Student: The target is Aflv_2116, a UPF0738 protein from Anoxybacillus flavithermus: MKCGKIKADIMDDGGTNMKIYVHTAEKKENGWYFLCEASLQGLQAKRHMLVDSDACAFAYILEAADAFVYVIMPKEVWGAIKEALRTNEPVFLVGNDATIELEGIHEEVAYLIENIAGNANYGEEMEQAVTAFFE

The starting binder is this nanobody: EVKLVESGGGLVQPGGSLRLSCAASGFTFSDNTMGWYRQTPGKQRDLVADIWPTGNIDYGDSVKGRFTISRDNTKNTVYLQMNSLKPEDTAVYYCAAKSGDINSPIYWGQGTQVTVSS

Where do they meet?

Tutor: Every structure and outcome here is a prediction, with no binding measurements behind it. Numbering runs sequentially along each chain, without an antibody scheme. The binder's CDR3 loop lies against a target strand, where Gly100 and Ile102 form backbone hydrogen bonds with target Val51. In CDR2, Trp52 rests on target His48, Leu50 and Ile61, while Asp58 forms a salt bridge with target Lys46. Binder Pro53, Thr54 and Asn56 face the target helix bearing Glu108 and Tyr111, and Asp31 in CDR1 hydrogen-bonds to target Asn115 and Asn119.

Student: What happens if the binder takes Gly100 to Leu together with Ile102 to Glu?

Tutor: That mutant ranks far worse, so the starting design stays. Ile102 originally nestles against target Leu50, Val51, Asp52 and Tyr70, and a carboxylate plausibly suits neither the hydrophobic groups nor the acid there. But the mutant cannot be placed reliably on the target, and the paired replacements prevent assigning blame.

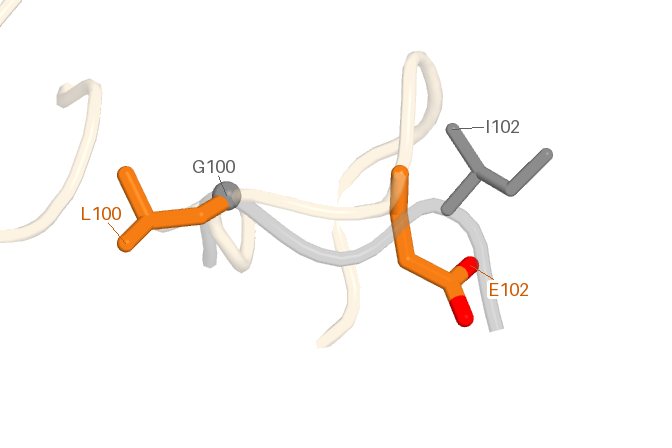
Gly100 to Leu and Ile102 to Glu, with the old binder laid onto the new pose, old side chains gray and new ones orange; target residues, blue in other close-ups, are too distant to draw. Dashes in these pictures mark polar contacts in a single prediction; a bond that most other predictions lack is treated as absent in the text.

Student: What about Asn103 to Tyr?

Tutor: Predicted affinity rises, and this becomes the best design so far. Asn103 hydrogen-bonds to target Asp52 and Ser53. Tyrosine bonds to Lys19 and Asp52 and lies against Asp52 and Asp54, so its longer reach and broad ring may suit this polar patch. The pose also shifts, bringing binder Tyr37 onto target Asp9 and Met11, so the gain need not be purely local.

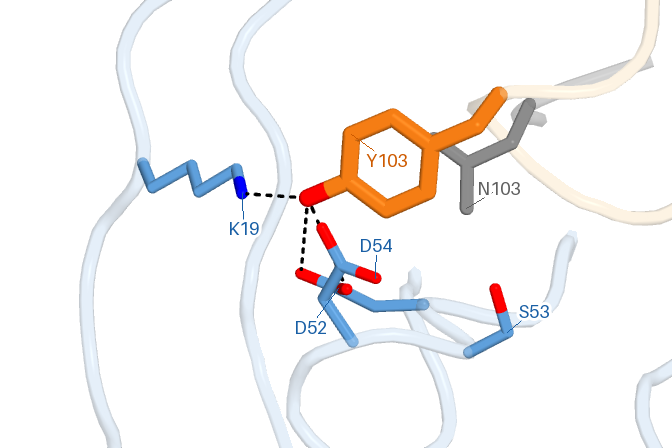
Asn103 to Tyr, with target Lys19, Asp52, Ser53 and Asp54.

Student: And Tyr103 to Arg?

Tutor: It is predicted to bind worse, and Tyr103 stays. Arginine makes a salt bridge with target Asp54 and a hydrogen bond to Ser53, but gives up the ring's packing and the bonds to Lys19 and Asp52. A complementary charge apparently does not repay those losses.

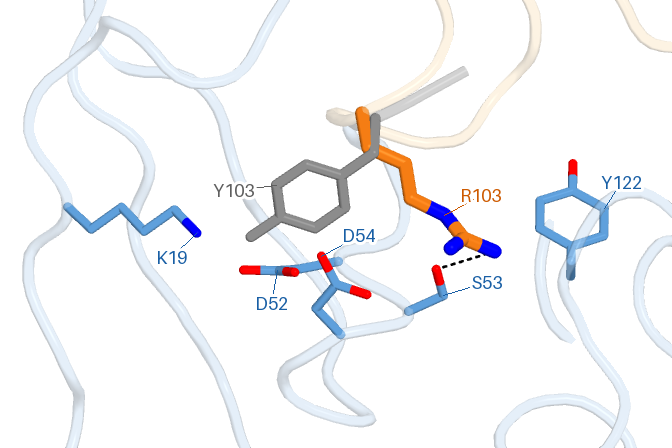
Tyr103 to Arg, with target Lys19, Asp52, Ser53 and Asp54.

Student: How does Ser30 to Leu with Asp101 to Tyr fare?

Tutor: Predicted affinity falls sharply, and neither is kept. Ser30 only grazes target Tyr111, whereas Asp101 hydrogen-bonds to both the backbone and side chain of target Ser53. Losing those bonds could matter, but the mutant has no trustworthy pose, and either replacement could be responsible.

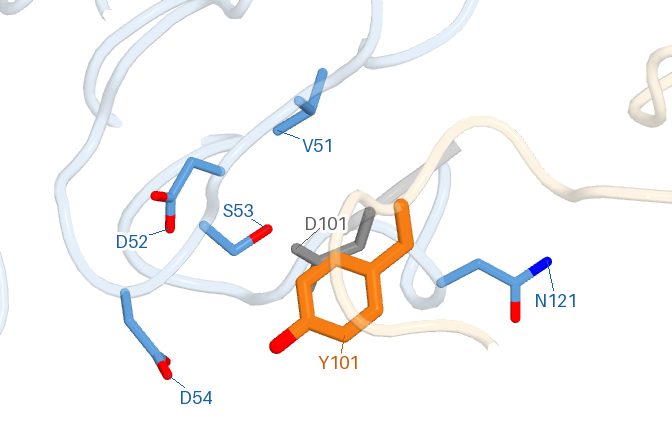
Asp101 to Tyr, with target Val51, Asp52, Ser53, Asp54 and Asn121.

Student: What does Ala97 to Trp do?

Tutor: It is expected to hurt greatly, so alanine remains. Ala97 lightly brushes target Met11, while tryptophan finds no lasting target contact. The binder shifts, and its Tyr37 loses hold of target Asp9. The bulky ring may disturb how the loop sits.

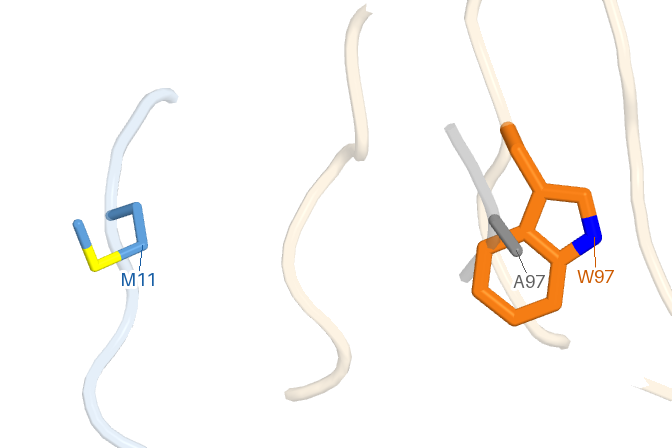
Ala97 to Trp, with target Met11.

Student: And Ser99 to Gly with Gly100 to Pro?

Tutor: This mutant ranks better, and both replacements join the best design so far. Position 99 trades contact with target Asn121 for a faint touch on Leu50. Pro100 keeps the backbone bond to target Val51 and adds packing against Tyr122. That nonpolar contact is a plausible contributor, though the effects of the pair cannot be separated.

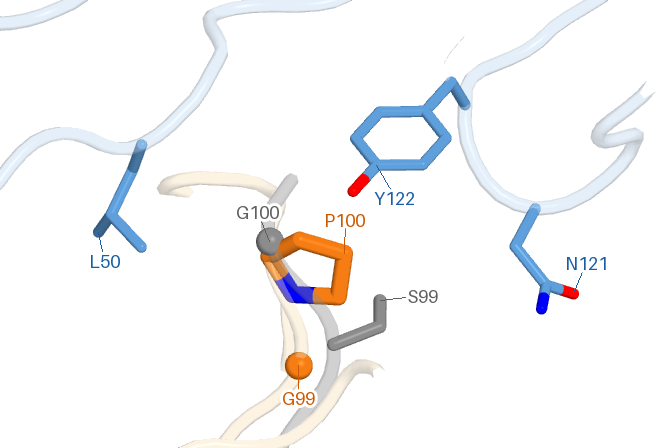
Ser99 to Gly and Gly100 to Pro, with target Leu50, Asn121 and Tyr122.

Student: What follows from Asp58 to Asn?

Tutor: The replacement is predicted to be deleterious and is dropped. Asparagine still hydrogen-bonds to target His48, but loses the packing there and the salt bridge to Lys46. Since the side chains are similar in size, the charge probably matters.

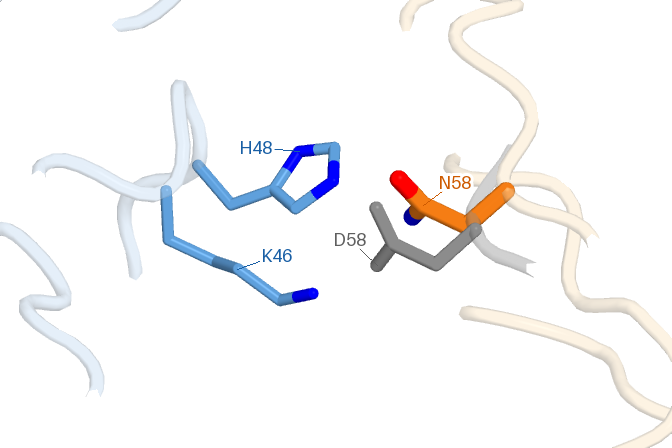
Asp58 to Asn, with target Lys46 and His48.

Student: How about Thr28 to Asn?

Tutor: It ranks about the same, so Thr28 stays. A hydrogen bond to target Asn121 gives way to glancing contacts with Asn119 and Asn121, and the pose shifts. That bond seems to contribute little.

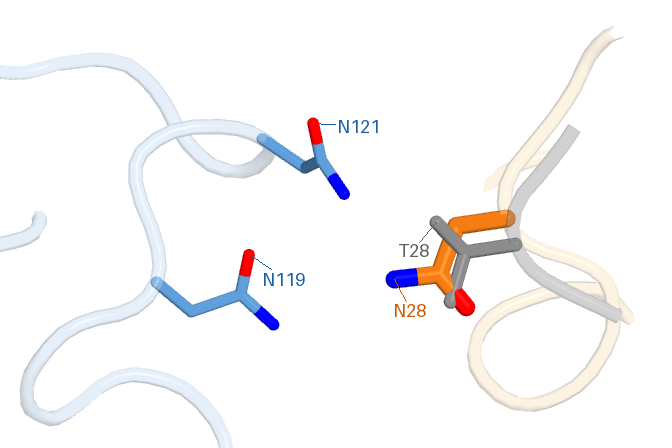
Thr28 to Asn, with target Asn119 and Asn121.

Student: What about Ile102 to Val with Ser104 to Lys?

Tutor: The pair is predicted to bind far worse and is discarded. Valine shortens the side chain that sits against target Leu50, Asp52 and Tyr70, while lysine adds length and charge where serine just skims target Asp13. No dependable pose emerges, so the contacts cannot tell us which does the damage.

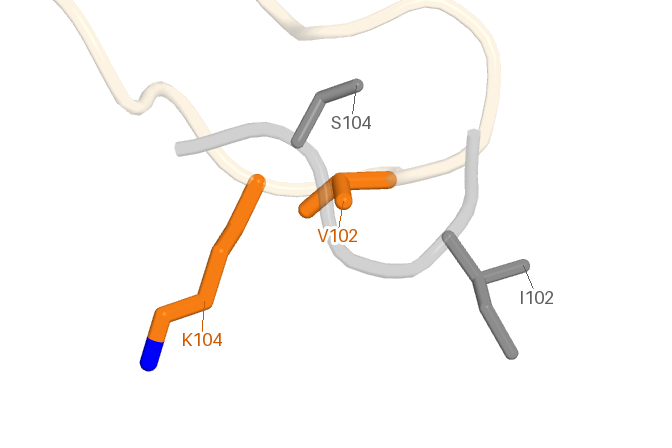
Ile102 to Val and Ser104 to Lys, with the old binder laid onto the new pose and no target residue near enough to draw.

Student: And Gly99 to Ile?

Tutor: Predicted affinity falls slightly, leaving Gly99 in place. Glycine hardly touches target Leu50, and isoleucine does gain packing against Asn121 and Tyr122. However, binder Asp31 loses its bonds to target Asn115 and Asn121, and binder Trp52 its bond to His48. Those losses may outweigh the local gain.

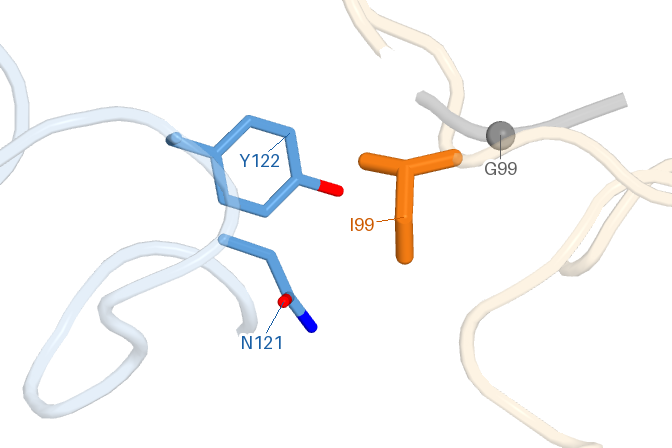
Gly99 to Ile, with target Asn121 and Tyr122.

Student: What does Pro53 to Arg do?

Tutor: It ranks worse, so proline is retained. Arginine preserves the contact with target Tyr111, reaches His48 and the Met49 backbone, and forms a salt bridge with Glu108. Yet binder Asp31 and Trp52 again lose hydrogen bonds, and binder Asp50 comes near the like-charged target Asp9. Accommodating arginine seems to cost more elsewhere than it earns here.

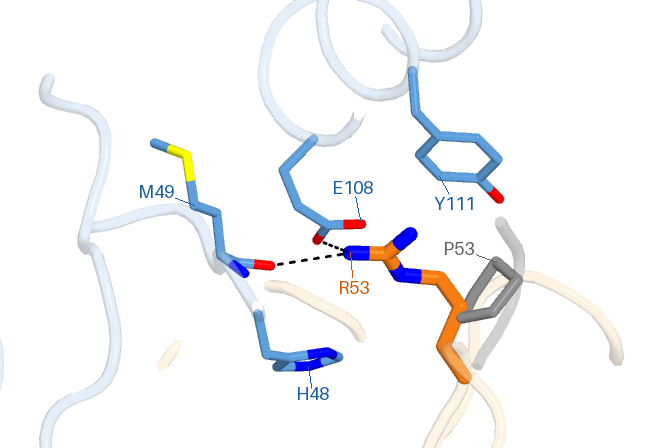
Pro53 to Arg, with target His48, Met49, Glu108 and Tyr111.

Student: How does Asn32 to Ser compare?

Tutor: It is predicted to be neutral and is not carried forward. Neither side chain holds a steady contact with the target. New contacts appear elsewhere, such as binder Thr33 against target Met11, without an evident benefit.

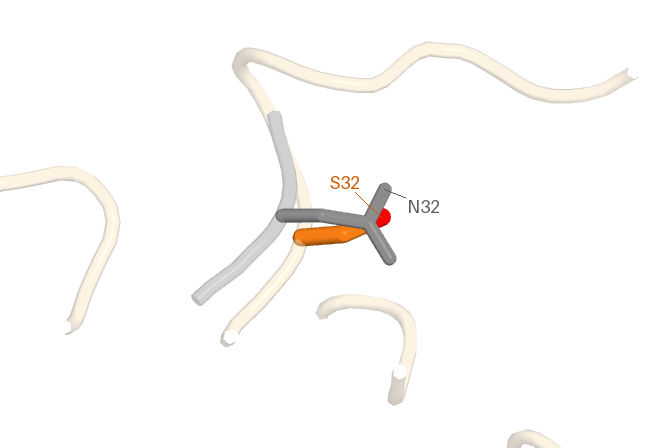
Asn32 to Ser, with no target residue near enough to draw.

Student: And Asp101 to Val with Ile106 to Met?

Tutor: Together they are expected to hurt, and both are left behind. Val101 touches target Tyr122 but loses aspartate's contacts with Val51 and Ser53. Met106 lies against target Met11 and Asp12, in place of a backbone bond to Asp13. The salt bridge from binder Asp58 to target Lys46 also disappears. Lost polar contacts may explain the result, but neither replacement is isolated.

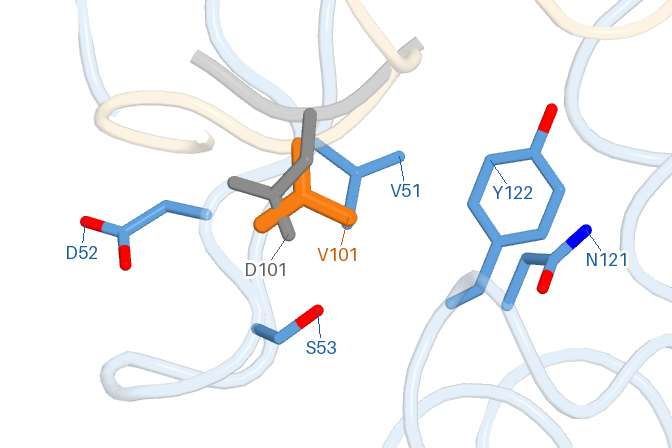
Asp101 to Val, with target Val51, Asp52, Ser53, Asn121 and Tyr122.

Student: What about Asp58 to Gln?

Tutor: Predicted affinity falls, and Asp58 stays. Glutamine hydrogen-bonds to target Lys46 and Glu63 but cannot form the salt bridge. The pose shifts, and binder Trp52 comes away from target Leu50 and Ile61. Both neutral amides rank below aspartate, which strengthens the case for a negative charge here.

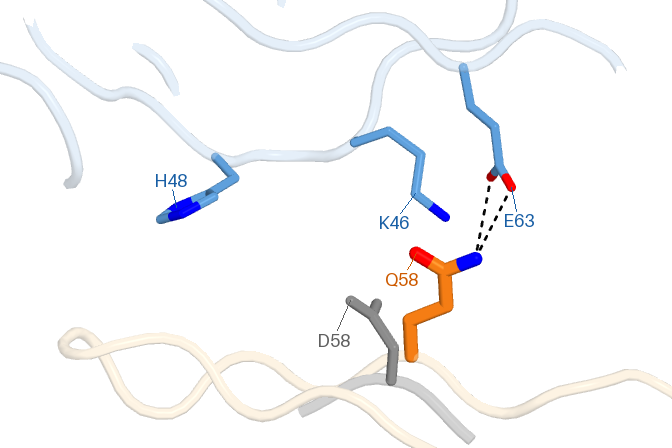
Asp58 to Gln, with target Lys46, His48 and Glu63.

Student: How does Pro100 to Lys fare?

Tutor: This mutant is predicted to bind worse, so it is set aside. Lysine keeps the backbone bond to target Val51, extends the packing from Tyr122 to Tyr111, Leu112 and Asn115, and hydrogen-bonds to Asn115 and Tyr122. Placing a charge among largely hydrophobic neighbours may be costly, and binder Asp31 and Trp52 lose hydrogen bonds too.

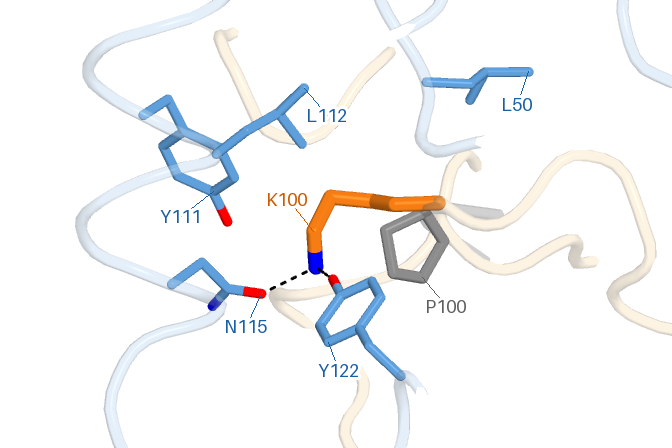
Pro100 to Lys, with target Leu50, Tyr111, Leu112, Asn115 and Tyr122.

Student: And Pro100 to Leu?

Tutor: That is predicted to be beneficial, and it is kept. Leucine retains the Val51 backbone bond and the Tyr122 contact while reaching target Leu50, Tyr111 and Leu112. It appears to fill a hydrophobic pocket more fully than glycine or proline, without lysine's charge. This also points to Ile102 to Glu as the likelier problem in the earlier mutant containing Leu100, although the surrounding sequence differs.

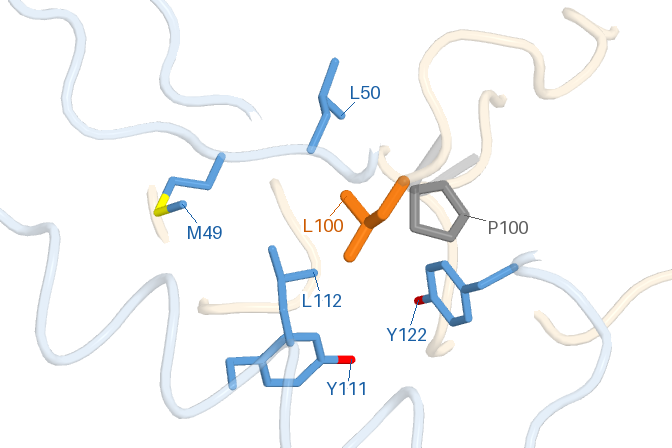
Pro100 to Leu, with target Met49, Leu50, Tyr111, Leu112 and Tyr122.

Student: Which design ranks best overall?

Tutor: The one that differs from the start by Ser99 to Gly, Gly100 to Leu and Asn103 to Tyr. It ranks far better than the starting design and has a confidently predicted interface. Its sequence is: EVKLVESGGGLVQPGGSLRLSCAASGFTFSDNTMGWYRQTPGKQRDLVADIWPTGNIDYGDSVKGRFTISRDNTKNTVYLQMNSLKPEDTAVYYCAAKGLDIYSPIYWGQGTQVTVSS

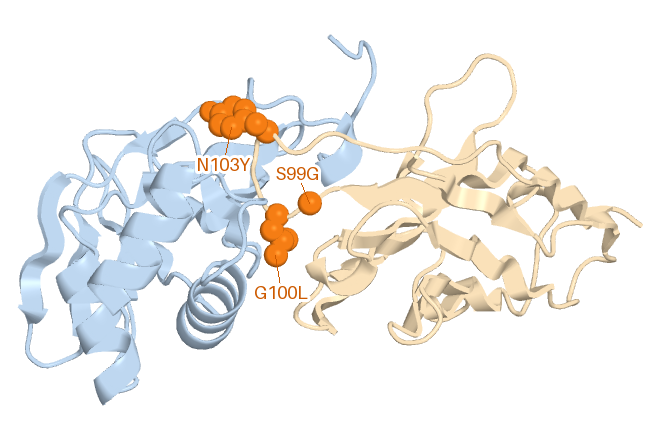
The whole final complex, with the target pale blue, the binder pale orange and side chains that differ from the start as orange spheres.

Student: So what does this target want from a binder?

Tutor: The predictions favor a CDR3 that pairs its backbone with target Val51 and sets hydrophobic side chains alongside: Leu100 among target Leu50, Tyr111, Leu112 and Tyr122, and Ile102 against Leu50 and Tyr70. Polar contacts border these, with binder Asp101 bonding to target Ser53 and binder Tyr103 to target Lys19 and Asp52. Support for Asp101 and Ile102 is less direct, because they change only in paired replacements.

In CDR2, the predictions favor a negative Asp58 beside target Lys46 and a compact Pro53 against Tyr111. The aromatic Trp52 on target His48, Leu50 and Ile61 also looks worth preserving, as do the bonds from CDR1's Asp31 and the framework contacts with target Asp9 and Met11. The predictions disfavor a bulky ring at binder position 97, neutral amides at 58, and long positive side chains at 53, 100 and 103, even where those offer a new salt bridge or hydrogen bond.